The target was a TIR domain-containing protein from Actinomycetes, possibly a single domain of it.

Target sequence: MEQPAEASIFLSWCHGDLAAKEALLSHLHLGTLAGVRIAWWEDSHLLLGADWRRQILARLAACDYGLLLLSPGFFASRFILDEELPRLLGPDADKVLPVMLKRVPLDGSRDLHGLDTRQIFTGSGGRCFTETRGAGRERFALDLTTAIRHRVLSDAA

Starting binder sequence: MKAEIVESEKDEVTVEVEFEGNIKYFSVPKGYSFLALINFFYNVLTDEEFKAFEKVAVELYRKLKAQ

Structure prediction before any mutation:
Amino acid sequence: MEQPAEASIFLSWCHGDLAAKEALLSHLHLGTLAGVRIAWWEDSHLLLGADWRRQILARLAACDYGLLLLSPGFFASRFILDEELPRLLGPDADKVLPVMLKRVPLDGSRDLHGLDTRQIFTGSGGRCFTETRGAGRERFALDLTTAIRHRVLSDAA
Amino acid sequence: MKAEIVESEKDEVTVEVEFEGNIKYFSVPKGYSFLALINFFYNVLTDEEFKAFEKVAVELYRKLKAQ
Repeated sequence: MEQPAEASIFLSWCHGDLAAKEALLSHLHLGTLAGVRIAWWEDSHLLLGADWRRQILARLAACDYGLLLLSPGFFASRFILDEELPRLLGPDADKVLPVMLKRVPLDGSRDLHGLDTRQIFTGSGGRCFTETRGAGRERFALDLTTAIRHRVLSDAA
Repeated sequence: MKAEIVESEKDEVTVEVEFEGNIKYFSVPKGYSFLALINFFYNVLTDEEFKAFEKVAVELYRKLKAQ
């Protein structure tokens, strides 16, 4: 068997979306995908007592993808817009996996910082995650997992 | 700057932030990751306050996770 395609993912999400983020991640199982191996970065592994800013910026530079949980709060989050997003989508980086966690208008009324030129993941019928319920949440997560796998395999080719 | 947990509830803590004689209080969920904590305080503190907060952020996070 060929060795799986490796990919590290940095998760970018707004602090005000904690409940929605946890609900999505409870259905999202990236560790068992055929043909890929996903390394999920978690900030609980920061080396305490060391320069945490440098550690976070190094992880943003080194990750293969940024999984962006989009919401109105995401676009109001100064740290995300100032520090995270420019290192994931900009002149020297184009490695975003944008997901509509909560409804965000795509009508051009707001600056989406280049994300509006990218394909943004939505569920069935164009639903964002928080518009799904019950089994629909499991389906959203499954379809998202499939889309991530496809992107990783496509880039490895 | 000083950032201390002064009240702990089931799902949240109250963080007291003292900077240059001014005191502010914030309600912070216990489930926050370090980046969520940074993101939260980056939004609610002035730039000068946040620069000072950077020096105590890890210590506050350790206290949060000890709850």

All structures and binding effects here are computed estimates that only experiments could confirm.

The first mutant changed F to M at position 34 and Y to L at position 42, and predicted binding was weaker. Both substitutions removed aromatic rings from the binder's first helix. Neither this mutant nor the starting design could be placed reliably on the target, so contacts offered no explanation.

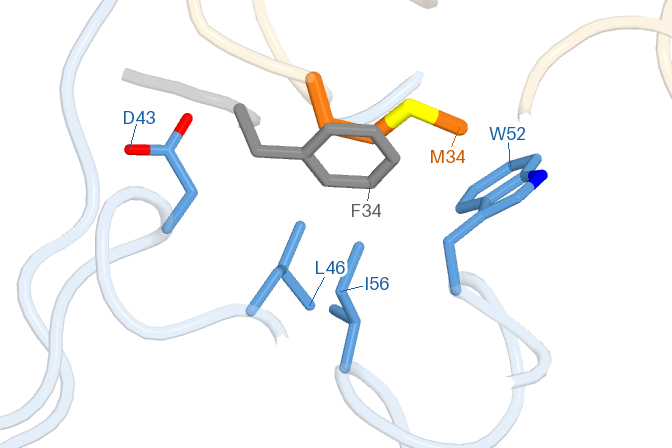
F to M at position 34 near target D43, L46, W52 and I56, with the old side chain gray, the new one orange and target residues blue. In every panel, a dashed line is a polar contact in that particular model; the discussion ignores those that don't recur across predictions.

Changing A to L at position 36 and Y to F at position 42 was predicted to be harmful. Within the first helix, this enlarged one side chain and took the hydroxyl off another. The binding mode remained uncertain, and the starting design stayed the parent.

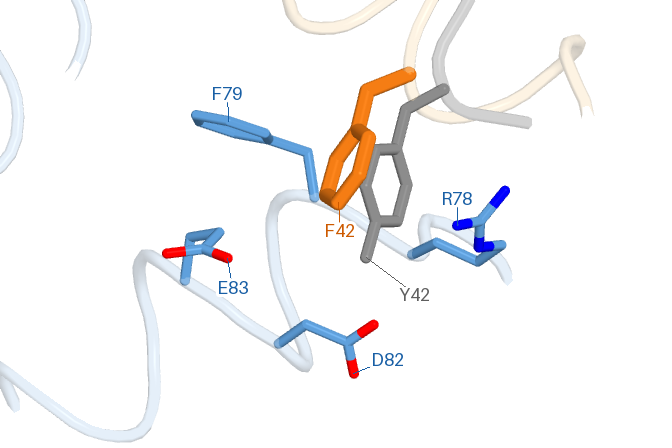
Y to F at position 42, with target R78, F79, D82 and E83.

With F to L at position 34 and V to Q at position 58, predicted binding was weaker. The first helix lost a ring and the second gained a polar group, but without a dependable model of the complex the cause was unclear.

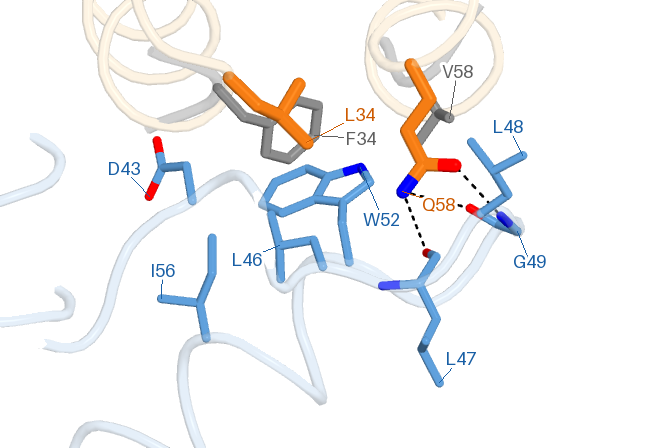
F to L at position 34 and V to Q at position 58, with target D43, L46, W52 and I56.

N to D at position 43, in the first helix, was predicted to be helpful. The binder now took up a defined position, with its D43 hydrogen-bonded to target H15 and to the backbone of target R78. A carboxylate is a good hydrogen-bond acceptor and may have helped settle this particular sequence, although there were no reliable earlier contacts for comparison. This mutant became the parent.

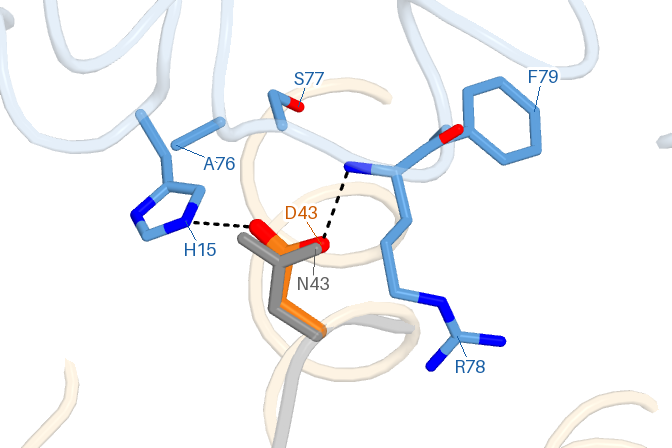
N to D at position 43, with target H15, S77, R78 and F79.

E to R at position 54, in the second helix, left predicted binding about the same. Both residues lay against target W52 and made a backbone hydrogen bond with it. The salt bridge to target R53 gave way to two neighboring positive charges, while binder A57 gained contact with target W52. The bridge therefore seemed dispensable, though the parent kept E54.

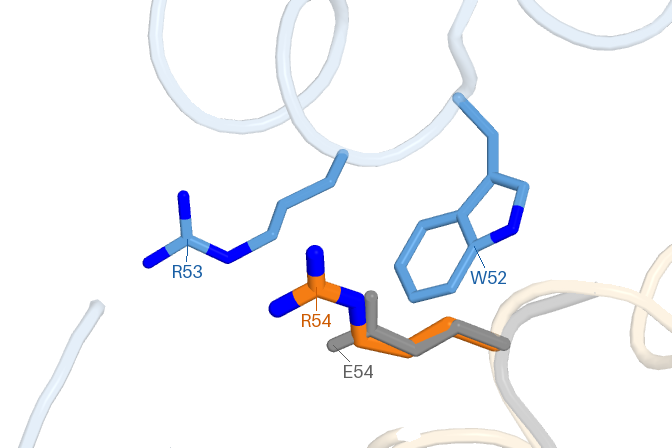
E to R at position 54, with target W52 and R53.

L to V at position 45 was predicted to be harmless. This loop residue only grazed target R78 in either form, so shortening it probably cost little. The substitution was not kept.

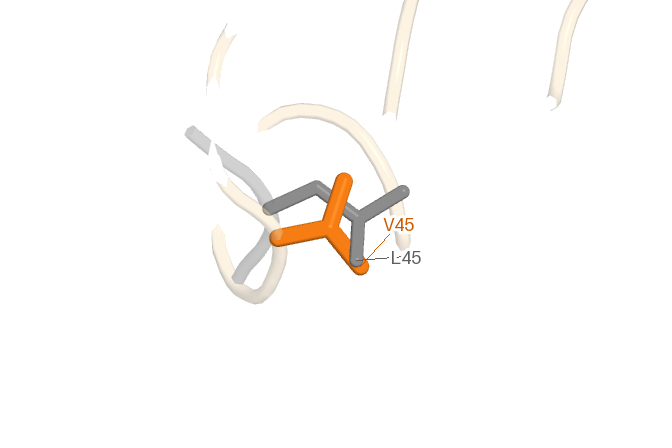
L to V at position 45, with no target residue near enough to draw.

When Y to F at position 32 was paired with S to V at position 33, predicted binding was much weaker. In the parent's loop before the first helix, Y32 rested against target H15 and L18 and hydrogen-bonded to both the side chain and backbone of H15. Binder S33 only brushed target W13 and D43. The mutant lacked both hydroxyls and no longer had a reliable placement. Losing the tyrosine's hydrogen bonding was a plausible cause, but the branched valine could also have disturbed the loop.

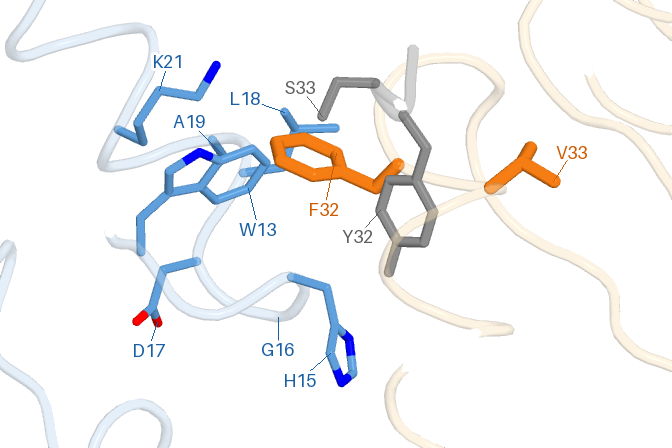
Y to F at position 32 and S to V at position 33, laid onto the parent's pose, with target W13, H15 and L18.

The combination of Y to D at position 32 and F to L at position 34 was predicted to be harmful. Binder D32 still hydrogen-bonded to target H15 but lost the bond to its backbone and the ring's contacts with H15 and L18. Binder F34 had nestled among target D43, L46, W52 and I56, whereas leucine kept only the L46 contact and the backbone hydrogen bond to target D43. The binder's own D43 also lost its bond to target H15. Reduced surface coverage at either substituted position could have explained the result.

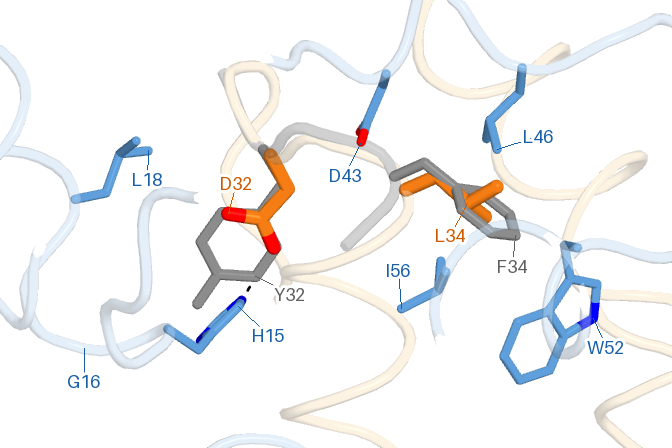
Y to D at position 32 and F to L at position 34, with target H15, L18, L46, W52 and I56.

S to D at position 33 made predicted binding stronger. Where serine had made glancing contact with target W13 and D43, aspartate sat against target D43. That put like charges together, so the contacts did not readily explain the gain. Aspartate often stabilizes the start of a helix, and may have done so here. This mutant became the parent.

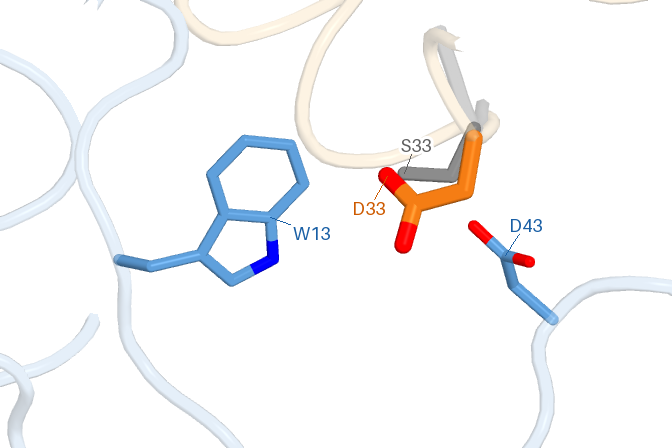
S to D at position 33, with target W13 and D43.

F to A at position 34 was predicted to be harmful. Alanine still touched target D43 and W52, but contact with L46 and I56 disappeared, as did the backbone hydrogen bond to target D43. Binder N39 meanwhile traded contact with target H15 for a hydrogen bond to E84. As a lone substitution, this suggested that the large ring was needed to fill a mostly hydrophobic patch, consistent with the earlier M and L mutants.

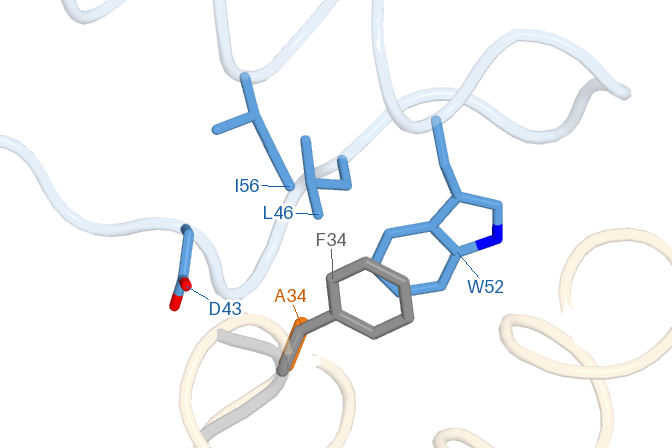
F to A at position 34, with target D43, L46, W52 and I56.

After Y to Q at position 42, predicted binding was essentially unchanged. Glutamine preserved the contact and backbone hydrogen bond with target R78. It gave up the tyrosine's contact with target F79 and bond to D82, but bonded to the F79 backbone. Elsewhere, binder D33 gained a hydrogen bond to target W13, while binder Y32, F34 and N39 each lost some contact. These exchanges may have balanced out, and the parent kept Y42.

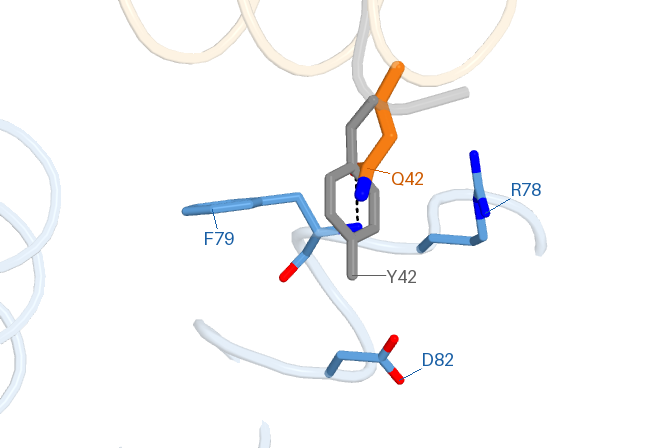
Y to Q at position 42, with target R78, F79 and D82.

A to F at position 36 was predicted to be very harmful. Phenylalanine met the same target residues as alanine, W13 and H15, but binder Y32 lost its ring contact and side-chain hydrogen bond with H15. The likely reading was that the space fitted a methyl group and a ring crowded its neighbors. The earlier mutant carrying leucine here agreed with that idea.

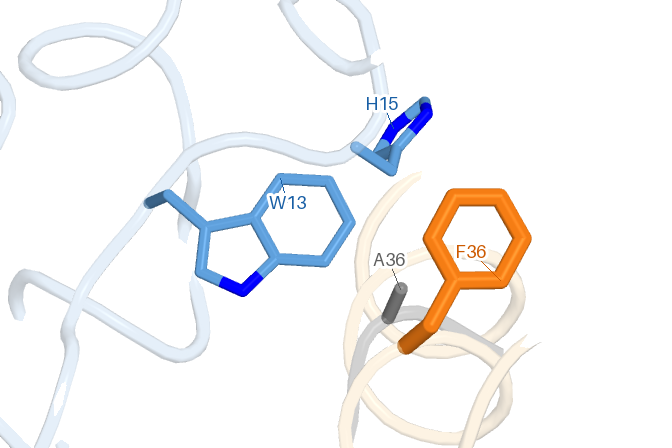
A to F at position 36, with target W13 and H15.

With N to K at position 39 and F to K at position 40, predicted binding was much stronger. Binder N39 had touched target H15 and F79 and hydrogen-bonded to S77. Lysine gave up that bond but kept the other contacts, reached target I80, bonded to the W13 backbone and formed a salt bridge with E84. Its long hydrocarbon stem and charged tip suited a hydrophobic surface with an acid nearby. Position 40 lay against target H15 before and after, while binder Y32 and D43 lost their bonds to the H15 side chain. The contacts pointed toward K39, but the two effects were not separated. Both lysines entered the new parent.

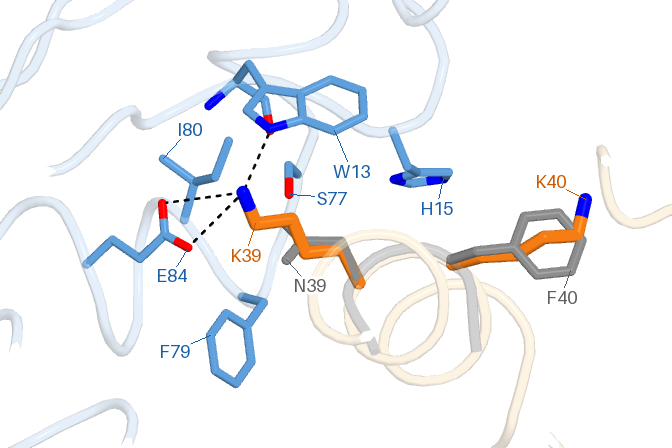
N to K at position 39 and F to K at position 40, with target W13, H15, F79, I80 and E84.

Y to Q at position 32 together with F to N at position 34 gave weaker predicted binding. Binder Q32 retained contact with target L18 but let go of H15. Binder N34 kept the backbone hydrogen bond to target D43, yet touched L48 in place of L46, W52 and I56. Binder A36 and K39 also lost target H15, and binder I38 lost target F79, despite some new contacts elsewhere. Replacing both rings with amides apparently shifted the first helix in its site.

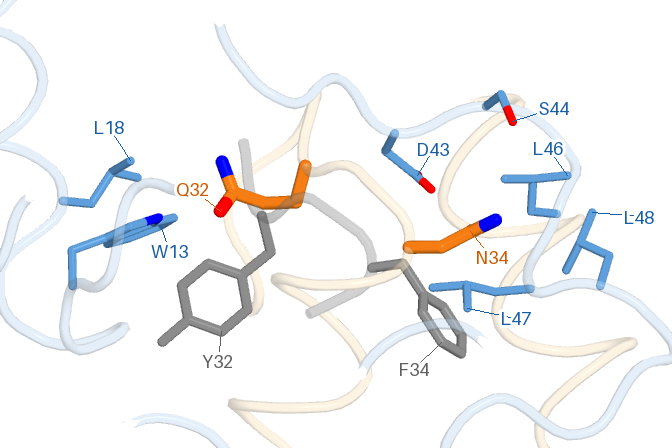
Y to Q at position 32 and F to N at position 34, with target L18, D43, L46 and L48.

K to M at position 40 and D to E at position 43 were together predicted to be neutral. Methionine touched target H15 as lysine had. The longer glutamate kept the hydrogen bond to the backbone of target R78 and added contact with that residue. A positive charge at position 40 thus seemed unnecessary, and neither substitution was adopted.

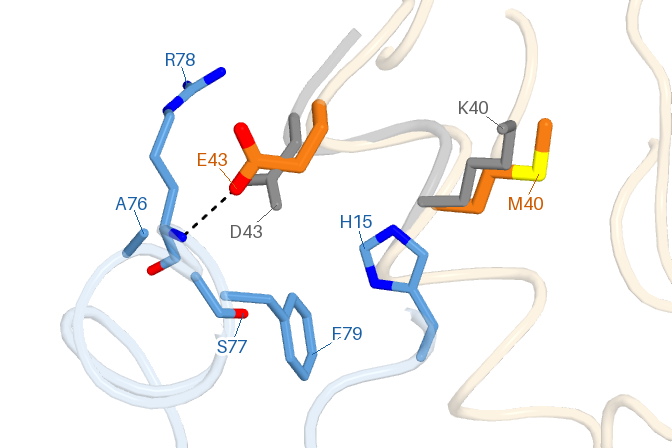
K to M at position 40 and D to E at position 43, with target H15, R78 and F79.

Changing D to N at position 43 and F to L at position 50 was predicted to be helpful. The restored asparagine kept the bond to the backbone of target R78, added one to the backbone of A76 and touched H15. An amide can donate as well as accept hydrogen bonds, which may have suited this site. Position 50, in the second helix, stayed peripheral, skimming target R78 instead of W52 and R53. Binder L35 gained target W41, and binder Y42 exchanged its bond to target D82 for one to R53. Since aspartate had been favored earlier, either the preference at position 43 depended on the surrounding sequence or L50 supplied the gain. This mutant became the parent.

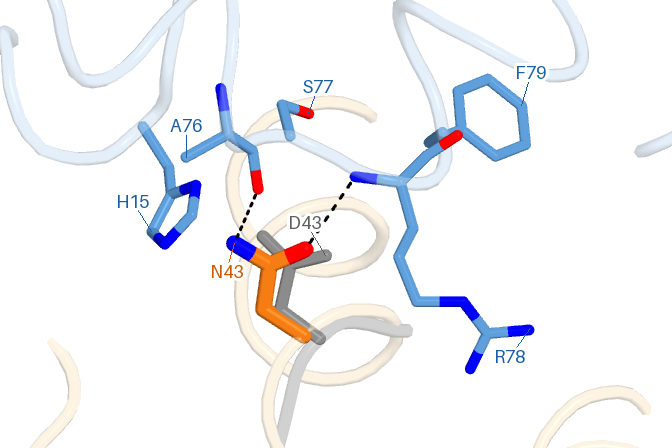
D to N at position 43, with target H15, A76 and R78.

L to F at position 35 with I to V at position 38 made predicted binding much weaker. Binder L35 had sat among target F10, W41, I56 and F79, and phenylalanine lost the F79 contact. Valine still touched target W52 and F79, as isoleucine had, but offered less surface. A rigid ring may have fitted the pocket poorly, or the shorter valine may have left a gap. The parent was retained.

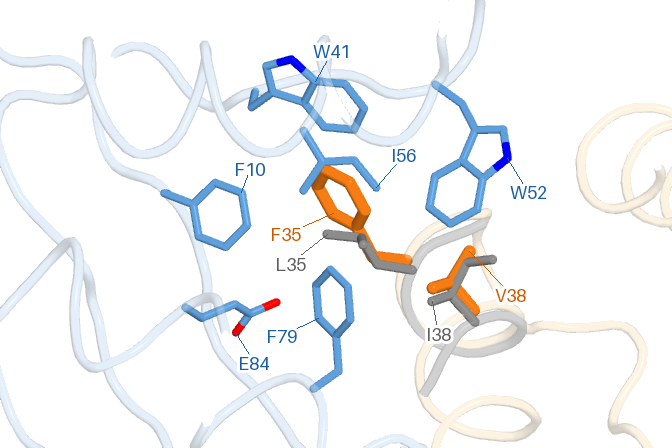
L to F at position 35 and I to V at position 38, with target F10, W41, W52, I56 and F79.

That parent was the best design overall, with a confidently modelled interface and much stronger predicted binding than the start. It carried D33, K39, K40 and L50, with position 43 back at its original N.

Final binder sequence: MKAEIVESEKDEVTVEVEFEGNIKYFSVPKGYDFLALIKKFYNVLTDEELKAFEKVAVELYRKLKAQ

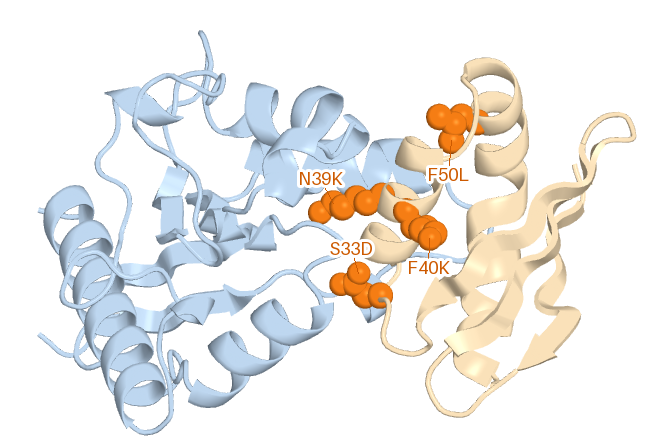
The final complex, with the target pale blue, the binder pale orange and side chains that differ from the start as orange spheres.

The predictions favored a binder whose first helix covered the target's hydrophobic surface with closely fitted side chains. That meant a large ring at position 34 against target L46, W52 and I56, and a small residue at position 36 beside target W13 and H15. The aliphatic pair L35 and I38 around target F79 was preferred, as was Y32 against target H15 and L18, though these were tested only in double mutants.

Around this core, the predictions favored aspartate at position 33, a long positive side chain at position 39 reaching target E84, and a hydrogen-bonding residue at position 43 facing the target backbone near R78. The second helix added contact with target W52 and salt bridges to target R53 and R78, while positions 40, 42, 45 and 54 each tolerated a replacement. The changes to avoid were shrinking F34, enlarging A36, replacing Y32, and pairing a ring at position 35 with a shorter side chain at position 38.